Antibody mutations against a DUF1330 domain-containing protein

Charged side chains are comfortable in water, so a binder that covers them must repay the lost solvation with well-placed salt bridges and hydrogen bonds. That was the problem posed by this site on a DUF1330 domain-containing protein from Rhodobacterales, where a helical surface rich in acidic and basic residues adjoined a short strand and loop.

Target sequence: MSYTRMNYIEYASEEIADELEKAYTVNGPRNFPDALCLVFLRTGPTTASLTSVYPSKESYERATEQRKKSMKNHEGKIVSVRAEEGIASTFVIKQE

Starting antibody Fv: VH: EVQLQQSGAELVKAGASVKLSCPASGLTFSSHYSHWVKQRPEQGLEWIGRINLNYGSSKFDPKFQGKATITADTSSNTAYLQLSSLTSEDTAVYYCARELNAGFAYWGQGTTLTVSS VL: DIQMTQSSSSFSVSLGDRVTITCKATEDVEFLLAWYQQKPGSAPRLLISGADNLATGVPSRFSGSGSGKDYTLSITSLQTEDVATYYCQQDRKYPDTFGGGTKLEIK

Predicted structure:
């Protein structure tokens, strides 16, 4: 069963949001290799939503230490994070 | 197909201002960043700044603070670069570029600016 | 600001050669590095983003590698159309900065 995490992030400044958006584009896939899907959505000048989907809760849980490391590395740059997680009731990727 | 069709060459006197345009087609005015890059004759590439097309905010290399202004018009899908108080150091080719996936994926053909004394 | 250095300003190369171009940053750019090709009279063309991601339409003889402060663009089996100037660029921190360029010339 696919397992999903959704983060709602507020950054300390627009410049920080820009920098961390670019960093996630390049390094999100490197840092979370077990994810099936990674989505970064900029929702405002200082806000974003990050969605990740994993093939199982177990694979999601194996990424816990990397998630903690990423949050610690961004201390002072992120004002707040709200997270939701659970089994994805619908997850479909169509080719092309 | 994506095209960035920059405005034509400019010959402008020192001390004046100029506004260069970069209309785009084949792209939606979305979360892309629009960048401007300067290249003096026989020189390398120099980043001027960028505008976030969704929010209208801009960021500049400190060297261009006060020299450059970057704006955009969503209705015409056009980014603009305004340069003020022109000197001979501003004589260059100016490129616009659109960023996608952490790279400047689309470039205009360049606008040549010549500043005369 | 992060400075980008390309140690060679030009190379004299032969068709079919394997060519490597290096780029060194003053700070860790964490793979936020791109490579561009520019031919005389033309705009730059994106070759590589994210240190090693080949851009759409770019021949597979181009590849990127590196980490930290040190990055490399490789061209295998050099072709005549590869005669150009090559620039690296970091976008880890504002201001974005380019390397000074490396020009390839065929003898």
């Amino acid at each position: 069963m696919s397992y999903t995490r959704m983060n709602y992030i507020e950054y300390a400044s627009e410049e920080i949001a820009d920098e961390l958006e670019k960093a996630y584009t390049v390094n999100g896939p490197r840092n979370f290799p077990d994810a099936l899907c990674l989505v970064f959505l900029r929702t405002g000048p200082t806000t974003a939503s990050l969605t990740s989907v994993y093939p199982s809760k177990e694979s999601y849980e194996r990424a816990t230490e990397q998630r903690k490391k990423s949050m610690k590395n961004h201390e002072g740059k992120i004002v707040s994070v709200r997270a939701e997680e659970g089994i994805a009731s619908t997850f479909v990727i169509k080719q092309e | 197909e994506v095209q960035l069709q920059q405005s034509g060459a400019e010959l402008v006197k020192a001390g004046a201002s100029v506004k260069l345009s970069c209309p785009a087609s084949g792209l939606t005015f979305s979360s892309h960043y629009s960048h401007w890059v300067k290249q003096r004759p026989e020189q390398g590439l120099e980043w001027i700044g960028r505008i976030n097309l969704n929010y209208g905010s801009s960021k500049f290399d400190p060297k261009f603070q006060g020299k450059a202004t970057i704006t955009a018009d969503t209705s015409s899908n056009t980014a603009y670069l305004q340069l003020s108080s022109l000197t001979s150091e501003d004589t260059a080719v100016y490129y616009c570029a659109r960023e996608l996936n952490a790279g400047f994926a689309y470039w205009g053909q360049g606008t040549t600016l010549t500043v005369s004394s | 600001d992060i400075q980008m250095t390309q140690s060679s300003s030009s190379f004299s190369v032969s068709l079919g050669d394997r060519v490597t171009i290096t780029c060194k940053a003053t700070e860790d750019v964490e793979f936020l590095l791109a490579w561009y090709q520019q031919k005389p009279g033309s705009a730059p063309r994106l070759l590589i983003s994210g240190a090693d991601n080949l851009a759409t339409g770019v021949p597979s003889r181009f590849s990127g590698s590196g980490s930290g402060k040190d990055y490399t663009l490789s061209i295998t089996s050099l072709q005549t159309e590869d005669v150009a100037t090559y620039y690296c660029q970091q976008d880890r921190k504002y201001p974005d900065t380019f390397g000074g360029g490396t020009k390839l010339e065929i003898k």

All structures were predicted, and each effect came from comparing modelled interfaces rather than from measurement. H: and L: mark the antibody's heavy and light chains, each numbered sequentially; unprefixed residues belong to the target. The starting antibody was the initial working design.

The first design combined H:Tyr33 to Gln, H:Tyr55 to Asn, L:Asp91 to Gln and L:Arg92 to Phe, and scored far below the start. It could not be placed reliably on the target. H:Tyr33, in CDR-H1, had hydrogen-bonded to Asp18 and Arg42, while H:Tyr55, in CDR-H2, had covered Gly44 and Pro45. Losing both rings may have been costly, but no single mutation could be blamed.

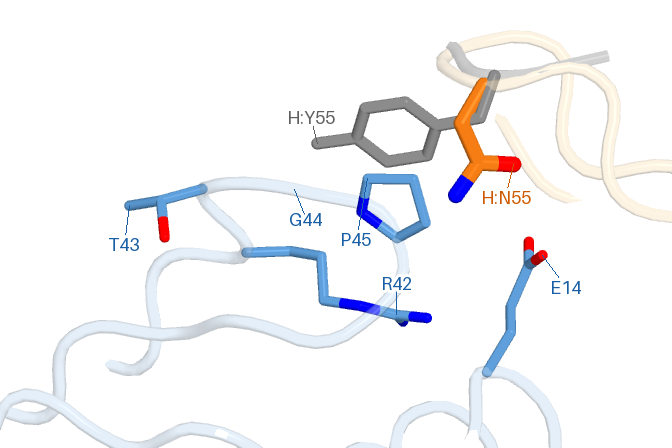
H:Tyr55 to Asn is overlaid on the earlier pose near Gly44 and Pro45, with the old side chain gray, the new one orange and target residues blue. Dashes in these pictures mark polar contacts in a single prediction; the discussion ignores those that don't recur across predictions.

H:Ser57 to Arg with L:Phe31 to Trp underperformed in silico. The arginine lay against Glu14 but lost serine's hydrogen bond and formed no salt bridge, despite its complementary charge. Tryptophan met Arg30 as phenylalanine had, while L:Tyr94 lost its hold on Glu15 and Asp18.

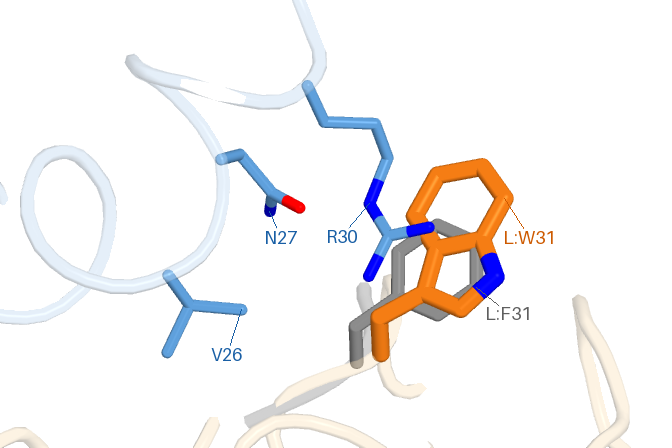
L:Phe31 to Trp is shown with Val26, Asn27 and Arg30.

Combining H:Asn101 to Leu, L:Leu32 to Asp, L:Arg92 to Thr and L:Tyr94 to Glu was expected to reduce affinity sharply. No dependable complex emerged. L:Leu32 had rested on Lys22, Ala23 and Val26, and L:Tyr94 on Glu15 and Asp18, so carboxylates facing a greasy patch and an acidic one were plausible liabilities.

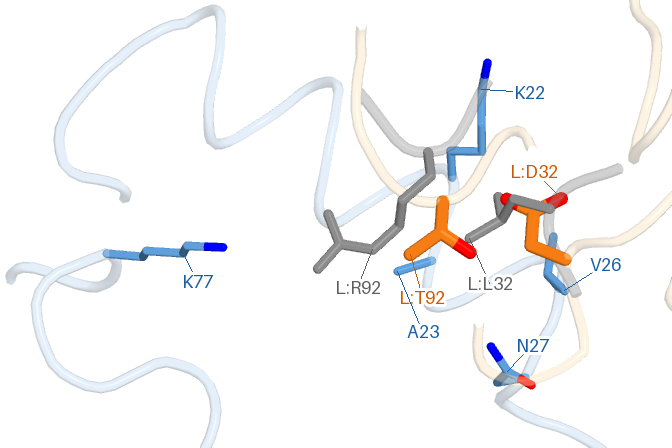
L:Leu32 to Asp and L:Arg92 to Thr are shown with Lys22, Ala23, Val26 and Lys77.

H:Tyr33 to Gln with L:Lys93 to Arg scored level with the start and was not kept. Glutamine preserved the hydrogen bond to Asp18 but not that to Arg42, while the arginine made fuller contact with Glu19. This glutamine alone therefore seemed unlikely to explain the first design's result.

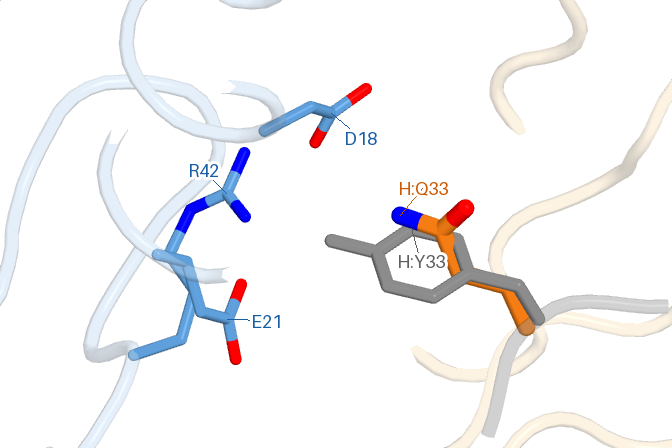
H:Tyr33 to Gln is shown with Asp18, Glu21 and Arg42.

H:Asn101 to Lys with L:Leu32 to Val outperformed the start in silico and became the working design. H:101, in CDR-H3, only grazed Thr25 either way. The shorter valine in CDR-L1 narrowed its contact to Val26, perhaps letting the neighboring loop settle closer, since L:Arg92 now reached Ala23 and L:Tyr94 gained a backbone hydrogen bond with Glu19.

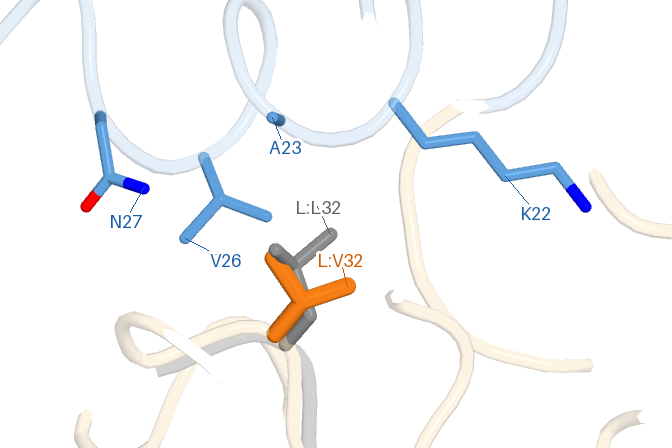
L:Leu32 to Val is shown with Lys22, Ala23 and Val26.

A design carrying H:Tyr33 to Ile, H:Asn52 to Asp, L:Val32 to Gly and L:Asp91 to Tyr scored far below the working design. Its placement was uncertain, but the mutations removed H:Tyr33's hydrogen-bonding group, the side chain against Val26 and L:Asp91's salt bridge to Lys22. They also put an acid near Glu14 and Asp18.

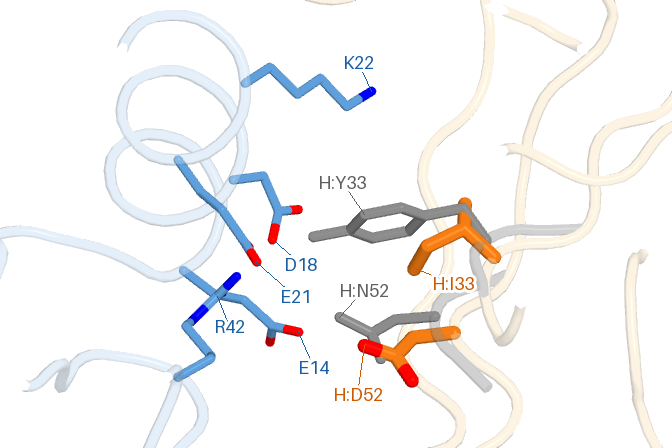
H:Tyr33 to Ile and H:Asn52 to Asp are overlaid on the earlier pose near Glu14, Asp18 and Arg42.

H:Tyr55 to Arg with L:Val32 to Leu was expected to reduce affinity. The arginine formed salt bridges with Glu14 and Asp18, but approached the like-charged Arg42 and gave up Gly44. Leucine regained its wider footprint while L:Arg92 lost Ala23. New salt bridges apparently could not offset these changes.

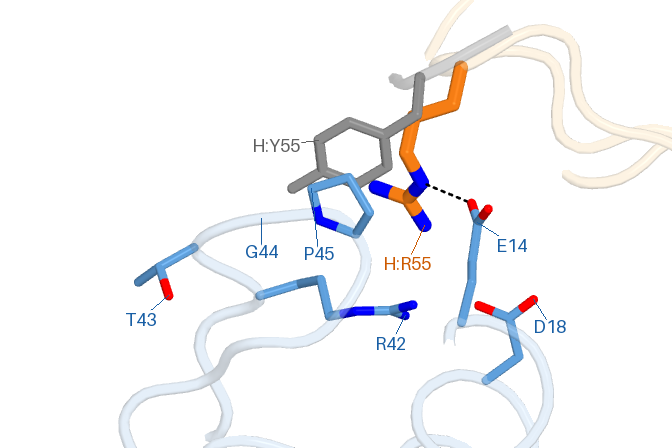
H:Tyr55 to Arg is shown with Glu14, Asp18, Arg42 and Gly44.

In CDR-L3, L:Asp91 to Asn with L:Arg92 to Leu scored above the working design and replaced it. Asparagine exchanged the salt bridge to Lys22 for a hydrogen bond and close contact. Leucine lay against Glu19 and Ala23 and removed a positive charge near Lys77, which may have eased repulsion, although L:Lys93 now approached that lysine.

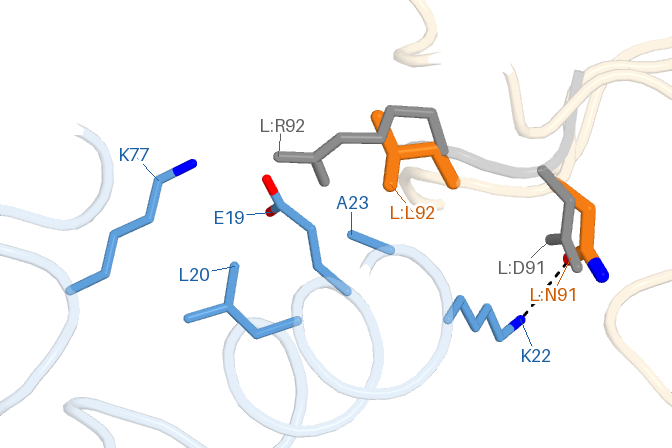
L:Arg92 to Leu and L:Asp91 to Asn are shown with Glu19, Lys22, Ala23 and Lys77.

H:Ser57 to Tyr with L:Asp52 to Asn underperformed in silico. Once again a large residue at H:57 touched Glu14 without hydrogen-bonding to it. In CDR-L2, neutralizing the aspartate removed its salt bridge to Arg30, and H:Lys59 also lost its bridge to Glu15.

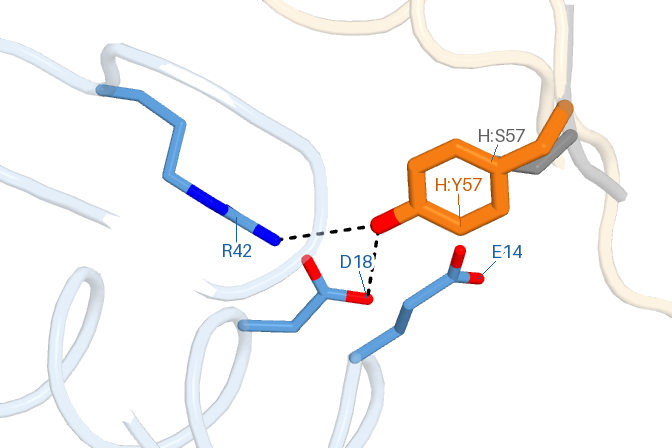
H:Ser57 to Tyr is shown with Glu14, Asp18 and Arg42.

H:Tyr55 to Phe with L:Asn91 to Asp left predicted affinity about unchanged and was set aside. Phenylalanine covered Arg42, Gly44 and Pro45 without tyrosine's hydrogen bonds to the target backbone, and aspartate restored the Lys22 salt bridge. Unless the effects cancelled, neither the hydroxyl nor the charge at L:91 mattered much.

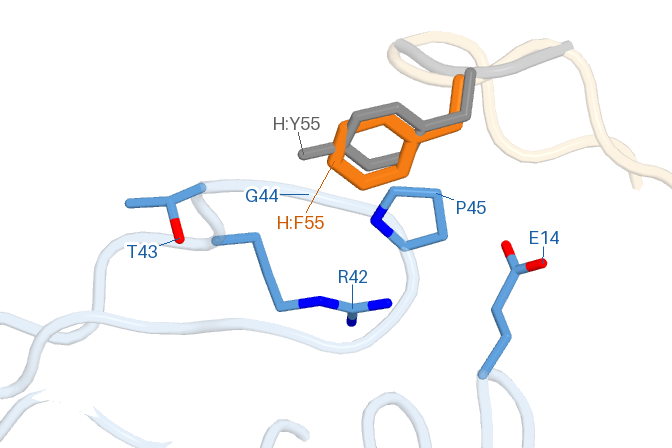
H:Tyr55 to Phe is shown with Arg42, Gly44 and Pro45.

Together, H:Tyr55 to Phe, H:Ser57 to Thr, L:Phe31 to Asn and L:Asp96 to Val were expected to enhance affinity, and all were carried forward. The H:55 ring spanned Arg42 through Pro45, and threonine kept the hydrogen bond to Glu14 while adding close contact. Asparagine traded contact with Arg30 for a hydrogen bond to Asn27. Valine made no lasting target contact, where aspartate had only skimmed Lys22. The credit could not be divided.

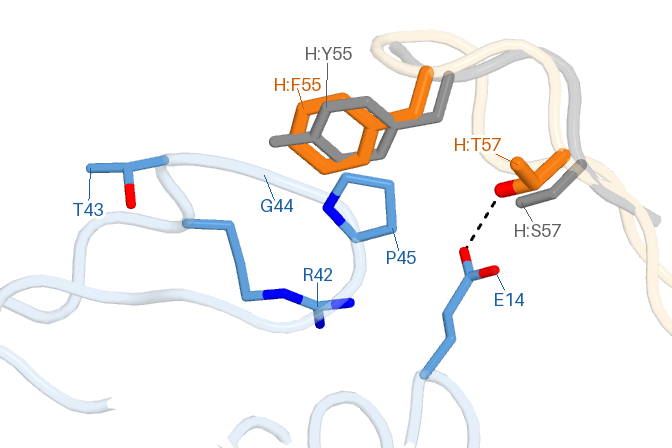
H:Tyr55 to Phe and H:Ser57 to Thr are shown with Glu14 and Arg42 through Pro45.

L:Val32 to Leu with L:Tyr94 to Leu scored below this new working design. Leucine at L:94 still touched Glu15 but, lacking a hydroxyl, lost Asp18. At L:32 it added Ala23, yet a second underperforming design with this mutation suggested that the extra bulk did not help.

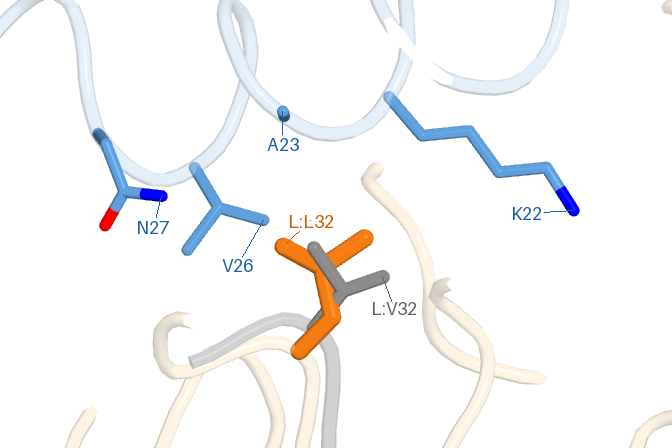
L:Val32 to Leu is shown with Lys22, Ala23 and Val26.

H:Lys101 to Leu with L:Asn53 to Ile made no appreciable difference in silico, so the working design stood. Before and after, these positions merely brushed Thr25 and Arg30, respectively. Such tolerance at H:101 hinted that L:Val32 had supplied their earlier shared gain.

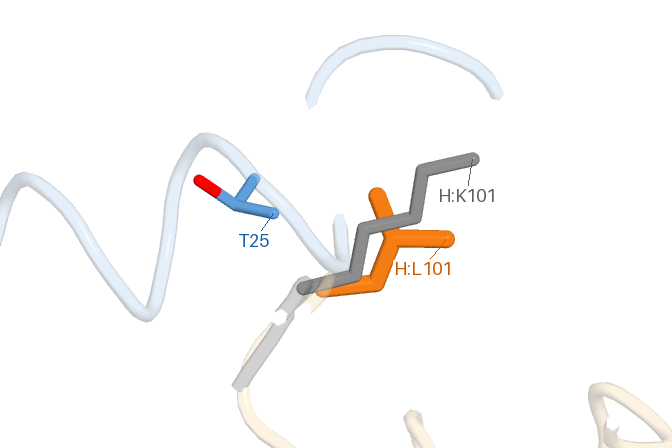
H:Lys101 to Leu is shown beside Thr25.

The set of H:Thr57 to Asn, L:Val32 to Met, L:Asp52 to Asn and L:Asn91 to Lys underperformed by a wide margin in silico. The binding mode was unresolved. Likely costs included removing the acid paired with Arg30 and placing lysine where asparagine had hydrogen-bonded to Lys22.

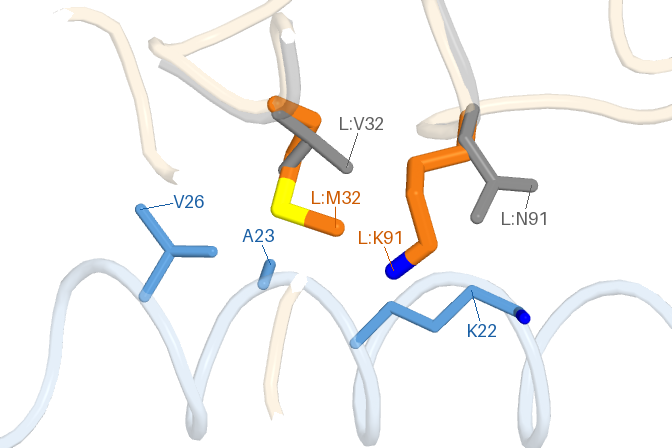
L:Val32 to Met and L:Asn91 to Lys are shown with Lys22, Ala23 and Val26.

H:Phe55 to Ile with L:Val32 to Thr was expected to reduce affinity. Isoleucine reached only Pro45 of the stretch the flat ring had covered. Threonine, shaped like valine but polar, made only glancing contact with Lys22, Ala23 and Val26. Both nonpolar contacts thus shrank.

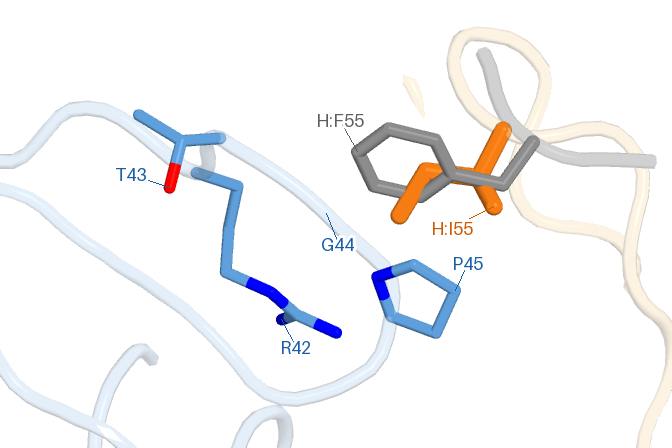
H:Phe55 to Ile is shown with Arg42 through Pro45.

H:Asn52 to Tyr with H:Phe55 to Tyr scored on a par with the working design and was not adopted. H:Tyr52, replacing a residue that hardly reached Glu14, leaned on Arg42. H:Tyr55 covered Gly44 and Pro45 and hydrogen-bonded to the Gly44 backbone, again suggesting that either ring would serve.

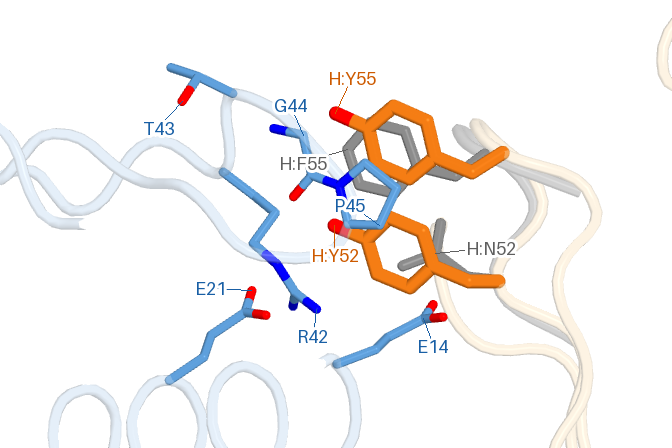
H:Phe55 to Tyr and H:Asn52 to Tyr are shown with Glu14, Arg42, Gly44 and Pro45.

H:Arg50 to Tyr with H:Glu99 to Gln scored far below the working design, with no trustworthy pose. The arginine had formed salt bridges with Glu14 and Asp18, and the glutamate with Lys22. At least one of these charges was probably central to recognition.

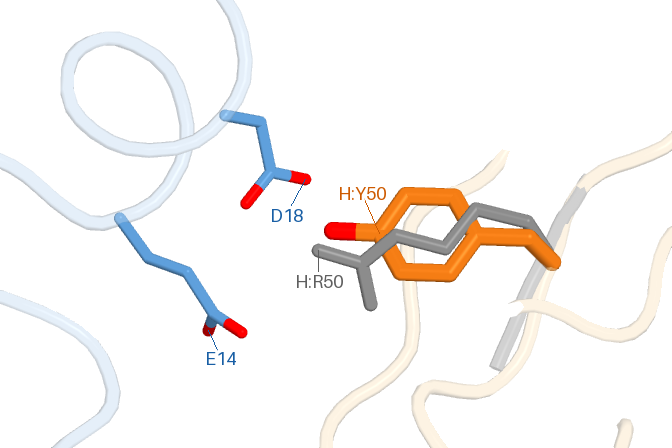
H:Arg50 to Tyr is overlaid on the earlier pose near Glu14 and Asp18.

H:Tyr33 to Val, H:Phe55 to Leu, L:Asn31 to Tyr and L:Leu92 to Tyr were together expected to reduce affinity greatly. Neither new heavy-chain residue kept a stable target contact, so H:Tyr33's hydrogen bonds to Asp18, Glu21 and Arg42 vanished along with the cover over Arg42 through Pro45. L:Tyr31 met Asn27 and Arg30, and L:Tyr92 met Glu19 and Ala23, apparently without compensating.

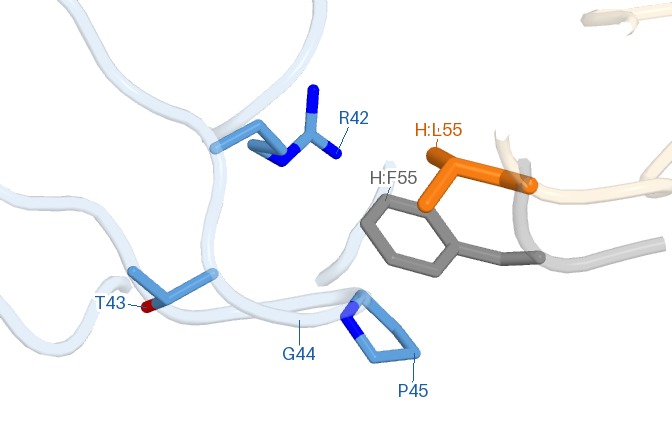
H:Phe55 to Leu is shown with Arg42 through Pro45.

The best design overall was the eleventh, which scored far above the start and had a confidently modelled interface. It carried the new residues H:Phe55, H:Thr57, H:Lys101, L:Asn31, L:Val32, L:Asn91, L:Leu92 and L:Val96.

Final sequence: VH: EVQLQQSGAELVKAGASVKLSCPASGLTFSSHYSHWVKQRPEQGLEWIGRINLNFGTSKFDPKFQGKATITADTSSNTAYLQLSSLTSEDTAVYYCARELKAGFAYWGQGTTLTVSS VL: DIQMTQSSSSFSVSLGDRVTITCKATEDVENVLAWYQQKPGSAPRLLISGADNLATGVPSRFSGSGSGKDYTLSITSLQTEDVATYYCQQNLKYPVTFGGGTKLEIK

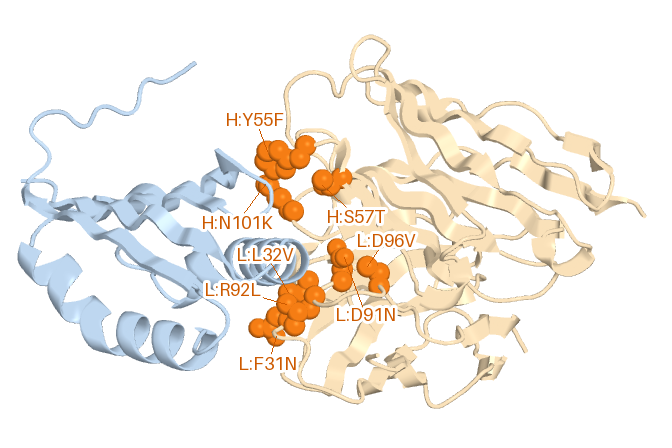
The final complex has the target in pale blue, the binder in pale orange and the side chains that differ from the start as orange spheres.

Because mutations always came in groups, the preferences at individual positions remained inferences. The predictions favored complementary charges at H:Arg50 for Glu14 and Asp18, H:Glu99 for Lys22, and L:Asp52 for Arg30. They favored hydrogen-bonding side chains around them: tyrosine or glutamine at H:33 and tyrosine at L:94 for Asp18, a small hydroxyl residue at H:57 for Glu14, and asparagine or aspartate at L:91 for Lys22. Nonpolar contact was best supplied by an aromatic ring at H:55 over Gly44 and Pro45, valine at L:32 against Val26, and leucine at L:92 beside Glu19. The choices to avoid, on these predictions, were nonaromatic residues at H:55, bulky ones at H:57, aliphatic ones at H:33 or L:94, polar or larger ones at L:32, and any that neutralized those complementary charges or set a like charge against Lys22 or Asp18.